# Side-chain recognition between a minibinder and an MmcQ/YjbR family protein

The target is a bacterial protein assigned to the MmcQ/YjbR family of DNA-binding proteins.

Target sequence: MNKKELIDFCLSLGPTFADTPFAKMEKGQPTVVMRHLKNKKSFAYISEREGRVNIAIKQKPEIAIELRDFFADINPAFHMNKTHWNDVLLGGDVADEQVCKMVEQSYDLIKPKR

The binder is a helical miniprotein of 78 residues.

Starting sequence: QKAYERLLARVSRLGRRVIAAIEGMTAEEDEGADDIYHMVSKFLHNPPKTLEDVIEVEKDLVKMLRGNPLLAGMADLN

This is the structural model for those sequences.
């Protein structure tokens, strides 16, 4: 799945929006931040790394550590708190279906509680 | 060049202190600082090459810090 398809998937999870808060500082393709509409908190940071689509997602710390051990293309997030955030590189050993599940879990973890 | 280097050093020092403060937060507290962490990490890894761009980053960082109750005190380190 490409960057546009991944953004569209994130938007489909519920009341959400995307913005590019770092565009002035970034060169090339800006990082797209996916947010819950209600609390405006981010659940994904979508970028390109070495020509591949990268998505940073939040996970429970023990799950994050296990996934890094299991998948070559899951690593501690480069630009986020590494206790909670992993980078997932698309087009590698993580199937697109698994990426989408992890994104949904990040969305749910950060979802506002009513 | 000298103004650039002074400002870069100052913003970098502020950025490192901000990262340390966020890493000391609980999981619930740090949700309000995710964008700040991301921006500072990018700045420290690949800082802008011009004085004008570093000024813009400093302005954005200060604005974000003032918007976070746990970090607002750091905005006044100029």
């Amino acid at each position: 799945m490409n960057k546009k398809e991944l953004i569209d998937f994130c938007l489909s999870l519920g009341p959400t929006f995307a913005d590019t808060p770092f565009a002035k500082m970034e060169k090339g393709q800006p990082t797209v931040v996916m947010r819950h509409l209600k609390n405006k908190k981010s659940f994904a940071y979508i970028s390109e790394r070495e020509g591949r689509v990268n998505i940073a997602i939040k996970q429970k710390p023990e799950i994050a550590i296990e996934l890094r051990d299991f998948f070559a293309d899951i690593n501690p997030a480069f630009h986020m708190n590494k206790t909670h955030w992993n980078d997932v590189l698309l087009g590698g050993d993580v199937a697109d279906e698994q990426v989408c599940k992890m994104v949904e879990q990040s969305y749910d973890l950060i979802k506002p509680k009513r | 060049q000298k103004a650039y280097e002074r400002l870069l050093a100052r913003v970098s020092r502020l950025g490192r202190r901000v990262i340390a403060a966020i890493e000391g937060m609980t999981a619930e507290e740090d949700e309000g600082a995710d964008d700040i962490y991301h921006m500072v990490s990018k700045f420290l890894h690949n800082p802008p090459k011009t004085l004008e761009d570093v000024i813009e980053v400093e302005k954005d960082l200060v604005k974000m810090l003032r918007g976070n109750p746990l970090l607002a005190g750091m905005a006044d380190l100029n």

The site on the target is built largely from loops. It combines nonpolar and aromatic side chains, including F22, M25, Y45 and M80, with polar ones such as H79 and N81, and with charges from R35 and several lysines. The binder meets it mainly through helix 2.

Whether a change strengthens or weakens binding is a computed prediction, as are the structures, and neither has been checked by experiment. Each mutant is made from, and compared with, the template, meaning the best design up to that point.

## 1. H38F

The predicted effect of H38F is positive. In helix 2, the histidine lies against target F22, Y45, H79 and M80 and hydrogen-bonds to the H79 backbone. Phenylalanine gives up that bond, keeps all four neighbours and adds target T31. Elsewhere, binder K42 loses its hydrogen bond to T31, and binder E28 gains a salt bridge to target K113. A nonpolar ring probably suits these largely hydrophobic surroundings better than a polar one. The mutant becomes the template.

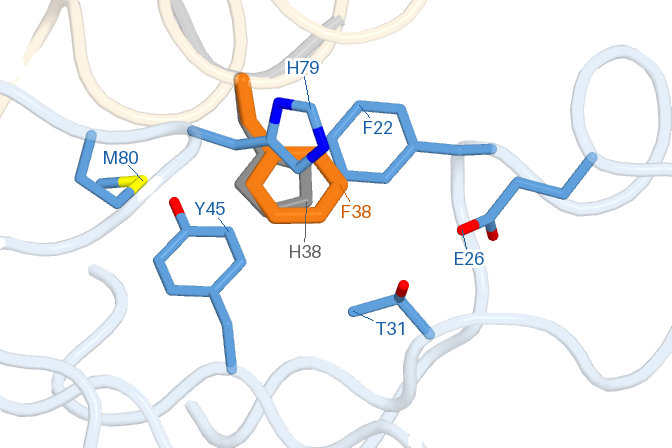
H38F among target F22, T31, Y45, H79 and M80, with the old side chain gray, the new one orange and target residues blue. These views use one predicted model apiece and draw its polar contacts as dashes; only those that persist from model to model count as bonds in the text.

## 2. K42Y

K42Y, one turn further along helix 2, is predicted to be helpful. Both side chains rest against target M25, E26 and H79. The lysine's salt bridge to E26 disappears, while binder S41 gains a hydrogen bond to the backbone of target F78. A broad, uncharged surface may be worth more here than the ion pair. The change is carried forward.

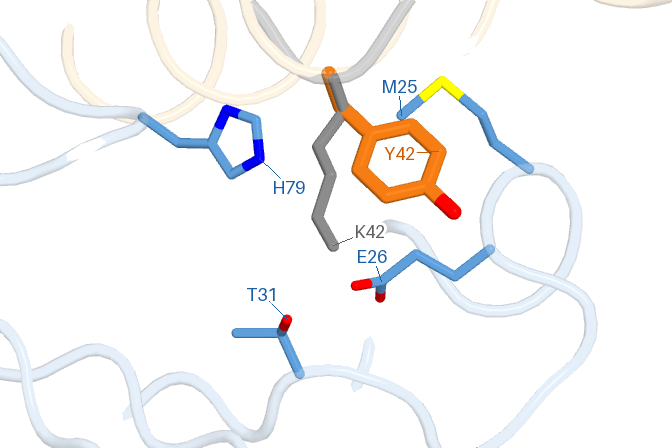
K42Y beside target M25, E26, T31 and H79.

## 3. E31D

Shortening a helix 2 acid with E31D is predicted to be harmless. Aspartate still touches target K41, but the salt bridge moves from that lysine to target K58. One ion pair appears to stand in for the other, and the template keeps E31.

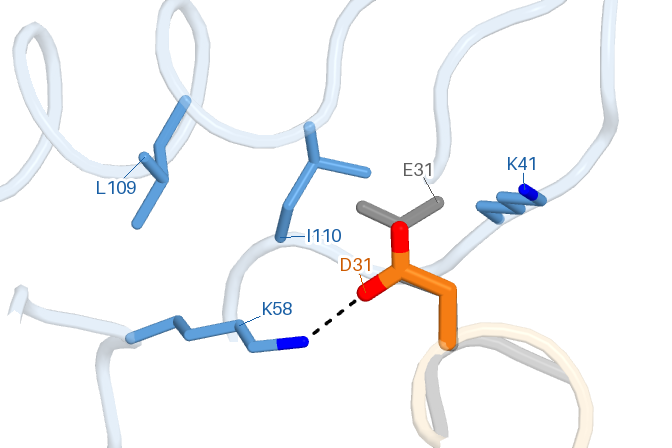
E31D with target K41, K58, L109 and I110.

## 4. D53N

For D53N, in helix 3, the predicted effect is neutral. Aspartate pairs with target K27, whereas asparagine finds no lasting partner. The bridge seems to contribute little, as is common where water competes for surface charges. The template is unchanged.

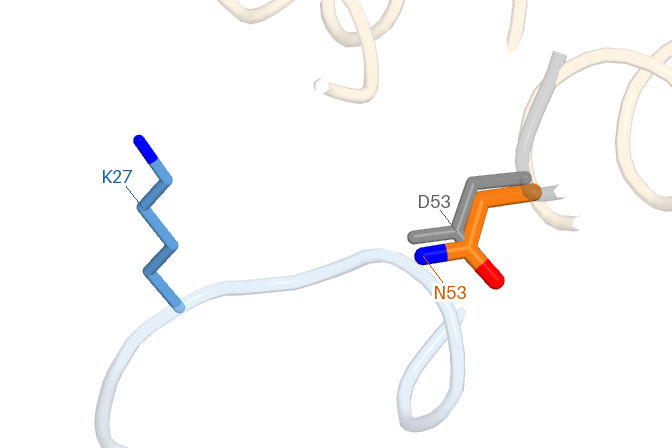
D53N and target K27.

## 5. Y37S

Y37S is predicted to be harmless. The helix 2 tyrosine spans target H79, M80 and N81, while serine makes only a hydrogen bond to the H79 backbone. Binder H45 also loses touch with H79. However, the backbones of binder I22 and M25 gain bonds to target N81 and H84, respectively, and binder D30 settles against N81. These gains may offset the missing ring. The template retains Y37.

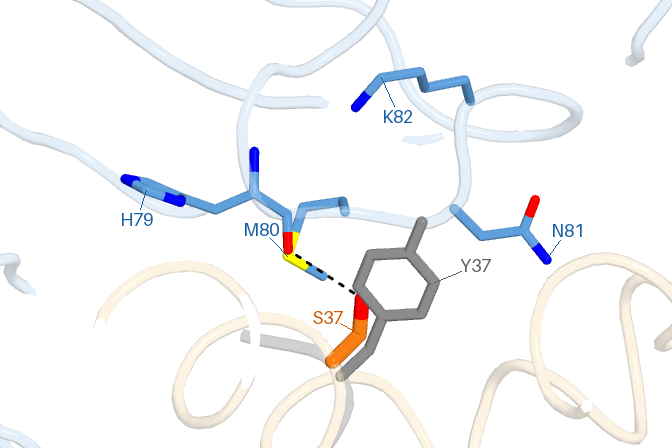
Y37S alongside target H79, M80, N81 and K82.

## 6. E23T

In helix 1, E23T has a neutral predicted effect. Glutamate only grazes target N81, and threonine is similarly marginal to N81 and T83. The backbone of binder I22 gains a bond to N81, and binder D30 picks up target H84 and W85, but these extra contacts bring no evident advantage. The change is not kept.

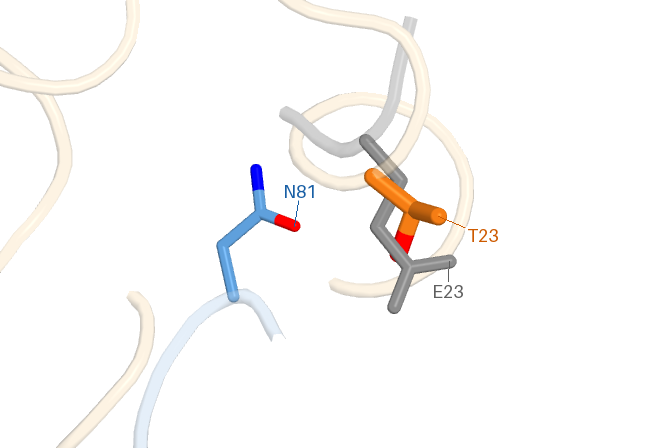
E23T near target N81.

## 7. Y42L

The Y42L change is predicted to be harmless. Leucine preserves the contacts with target M25, E26 and H79 and adds F22, although binder S41 loses its bond to target F78 and binder H45 parts from H79. Position 42 apparently accepts aliphatic bulk as readily as a ring. Tyrosine stays in the template.

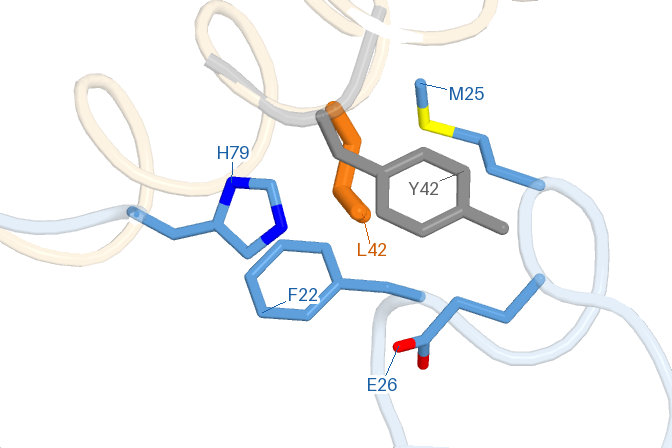
Y42L with target F22, M25, E26 and H79.

## 8. D60Q

D60Q is predicted to be neither helpful nor harmful. The helix 3 aspartate has no persistent target contact in this template, while glutamine hydrogen-bonds to the backbone of target P21. The backbone of binder A27 meanwhile loses its bond to target K58, so the two effects may cancel. The template stands.

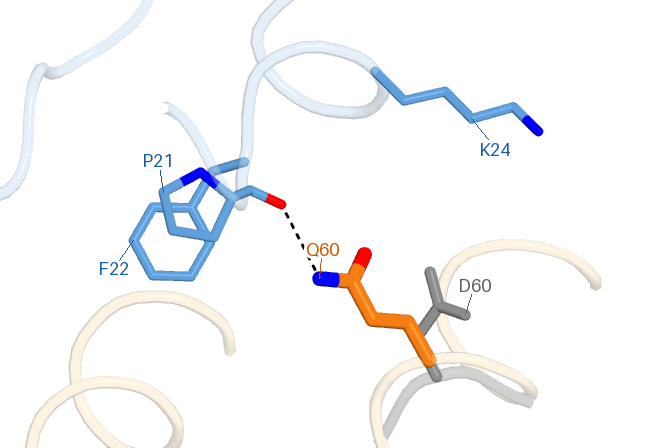
D60Q near target P21, F22 and K24.

## 9. D30I

The predicted effect of D30I, in helix 2, is neutral. Aspartate forms a salt bridge with target K58 and a hydrogen bond with N81, whereas isoleucine simply leans on N81. K58 also loses its bond to the backbone of binder A27 but pairs with binder E31, which may compensate. The mutant is set aside.

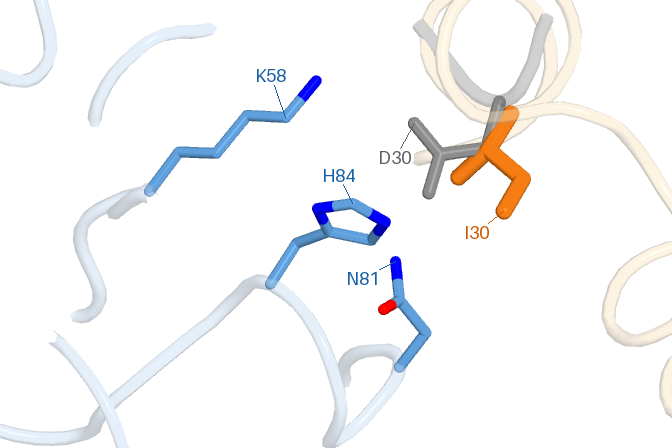
D30I with target K58, N81 and H84.

## 10. Y37F

Removing a hydroxyl with Y37F is predicted to be harmless. Phenylalanine covers target H79, M80 and N81 just as tyrosine does. Together with Y37S, this suggests a permissive position despite its place in the interface. The template remains as it is.

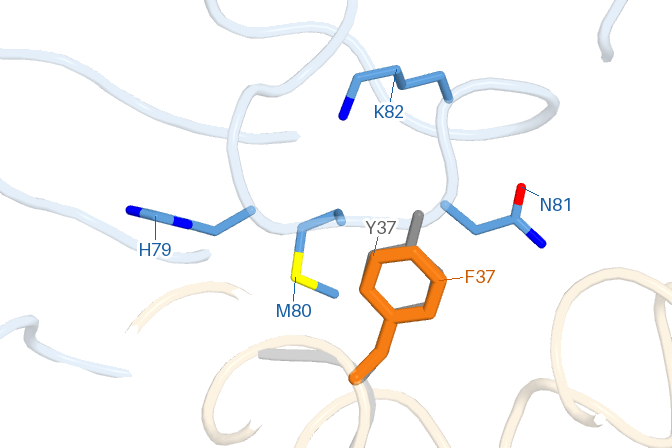
Y37F beside target H79, M80, N81 and K82.

## 11. F38W

F38W enlarges the ring, and its predicted effect is neutral. Tryptophan retains target F22, T31, Y45, H79 and M80 and extends to E26, while binder F43 comes into contact with target M25. There seems to be room for a larger aromatic group but no reward for it, so the template keeps F38.

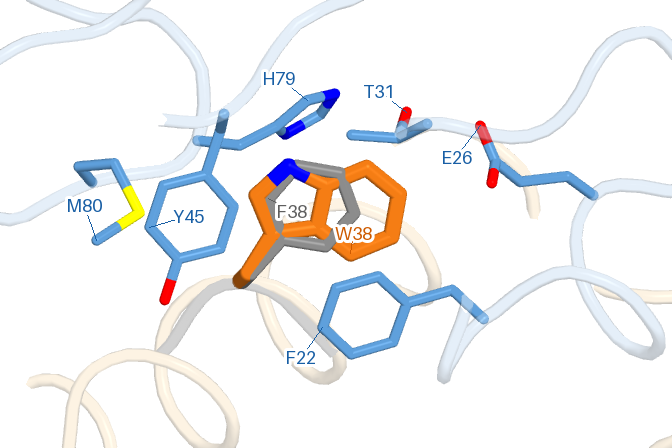
F38W among target F22, E26, T31, Y45, H79 and M80.

## 12. M39F

M39F, in helix 2, is predicted to be harmless. Either side chain sits against target F22 and M25, suggesting that a flexible thioether and a rigid ring cover this nonpolar patch about equally well. Methionine is retained.

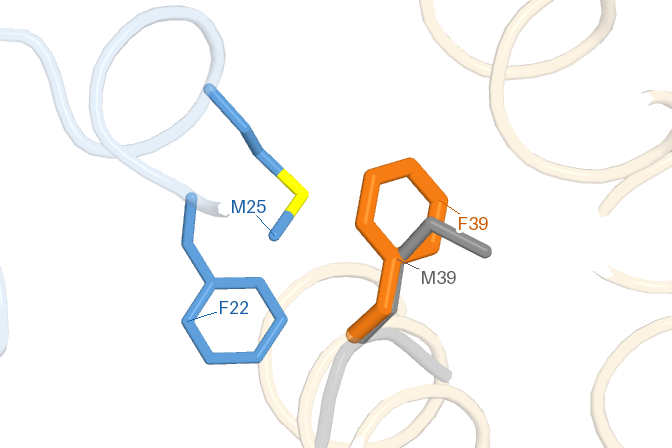
M39F with target F22 and M25.

## 13. E56W

For E56W, the prediction is again neutral. The helix 3 glutamate forms a salt bridge with target K24, while tryptophan lies against K24 and M25. Nonpolar contact plausibly replaces whatever the ion pair supplies. The change is not adopted.

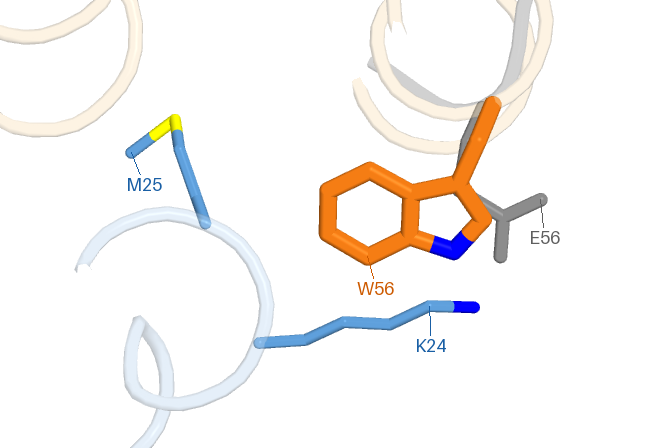
E56W beside target K24 and M25.

## 14. D30E

Lengthening an acid with D30E is predicted to be helpful. Aspartate engages target K58 and N81. Glutamate gives up the K58 salt bridge but hydrogen-bonds to target N81, H84 and W85, and also rests against the first two. The extra methylene probably lets the carboxylate reach a set of donors that aspartate engages less fully and isoleucine's side chain cannot bond to. This mutant becomes the template.

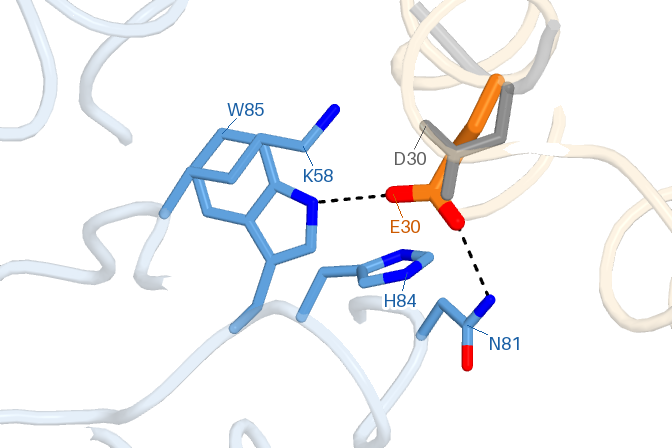
D30E with target K58, N81, H84 and W85.

## 15. D35E

D35E, the same lengthening further along helix 2, has a negative predicted effect. Both acids touch target F22 and pair with R35, but only aspartate hydrogen-bonds to target Y45. Since the charge is conserved, the likely cause is a carboxylate no longer placed to serve both polar partners. The template keeps D35.

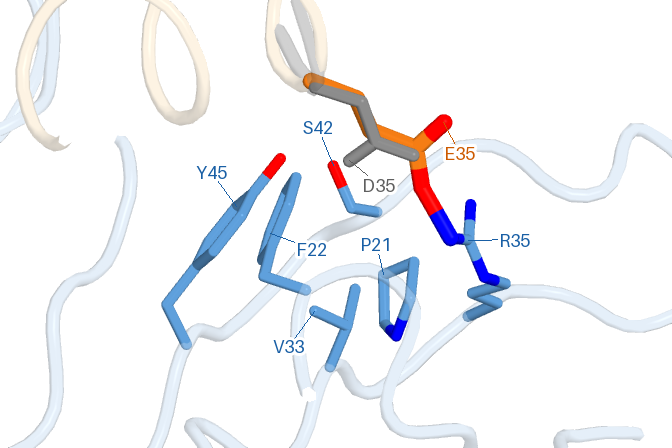
D35E and its target neighbours, including F22, R35 and Y45.

## 16. Y42S

Y42S is predicted to be harmful. Where tyrosine covers target M25, E26 and H79, serine only brushes M25 and H79. A salt bridge that this template makes between binder D60 and target K24 also disappears. Given that leucine is tolerated, the loss of bulk is a likelier cause than the loss of aromaticity. The mutant is dropped.

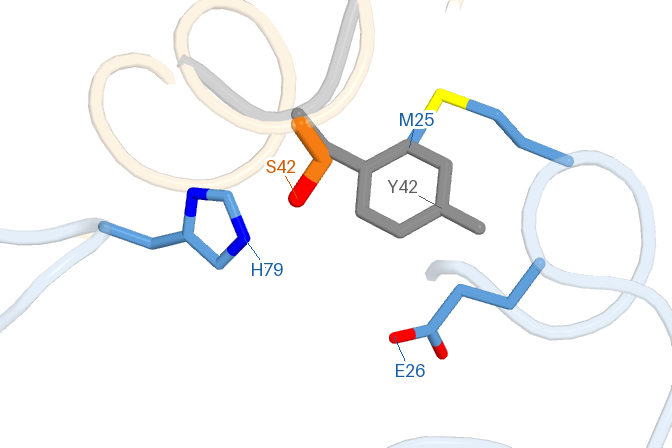
Y42S beside target M25, E26 and H79.

## 17. E56R

The charge reversal E56R is predicted to be harmless. Glutamate's salt bridge to target K24 is lost, arginine makes no stable contact in its place, and binder D60 also lets go of K24. Ion pairs with this lysine therefore seem dispensable. The template retains E56.

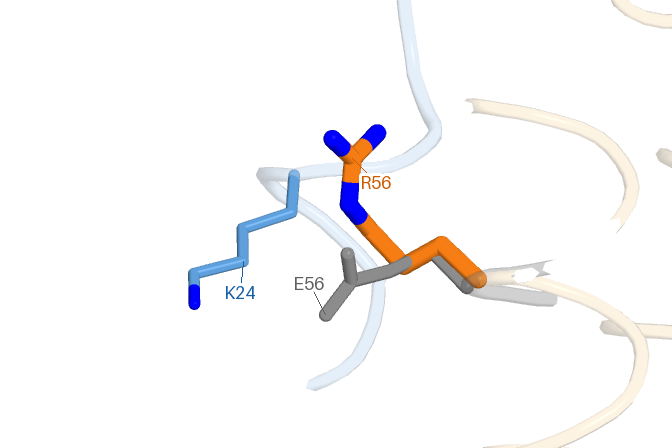
E56R and target K24.

## 18. F38I

The predicted effect of F38I is strongly negative. Isoleucine still meets target F22, Y45, H79 and M80 but misses T31. Binder Y42 gains contact with F22 and a hydrogen bond to T31, while binder D35 parts from F22. The salt bridges from binder D53 and D60 to target K27 and K24 also break, though other mutants lose these without penalty. More probably, a short, branched side chain cannot fill the space that a flat ring occupies. The template keeps F38.

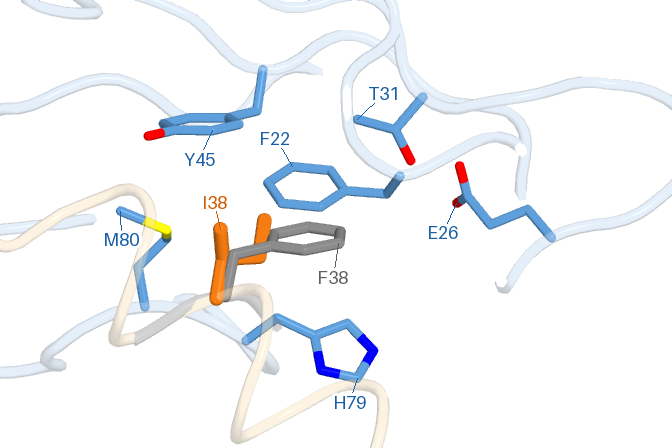
F38I among target F22, E26, T31, Y45, H79 and M80.

## The final design and the target's preferences

The best design carries H38F/K42Y/D30E. It is predicted to bind far better than the starting design, and its interface is modelled with confidence.

Final sequence: QKAYERLLARVSRLGRRVIAAIEGMTAEEEEGADDIYFMVSYFLHNPPKTLEDVIEVEKDLVKMLRGNPLLAGMADLN

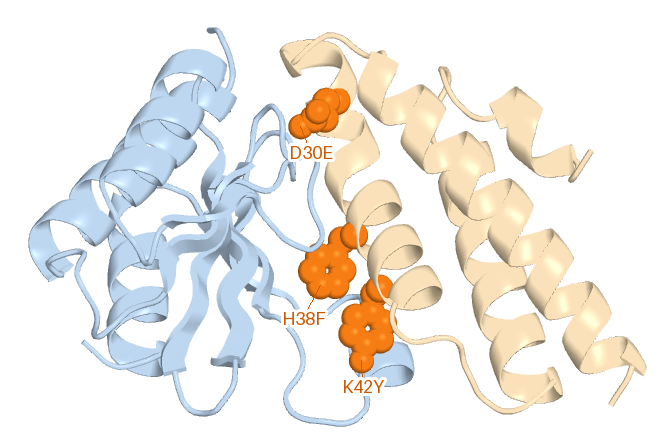
The final complex, with the target pale blue, the binder pale orange and the side chains that differ from the start as orange spheres.

The predictions favor an interface carried by binder helix 2, with two bulky side chains and two well-placed acids. Position 38 does best with a hydrophobic aromatic ring, phenylalanine or tryptophan, among target F22, T31, Y45, H79 and M80. Position 42 prefers uncharged bulk, tyrosine or leucine, against target M25, E26 and H79. The preferred acids differ in length: glutamate at 30 reaches target N81, H84 and W85, whereas aspartate at 35 links target R35 and Y45.

Binder positions 23, 31, 37 and 39 tolerate the changes tried, as do 53, 56 and 60, whose salt bridges from helix 3 appear to add little. The predictions argue against histidine and especially isoleucine at 38, against lysine or serine at 42, and against lengthening the acid at 35.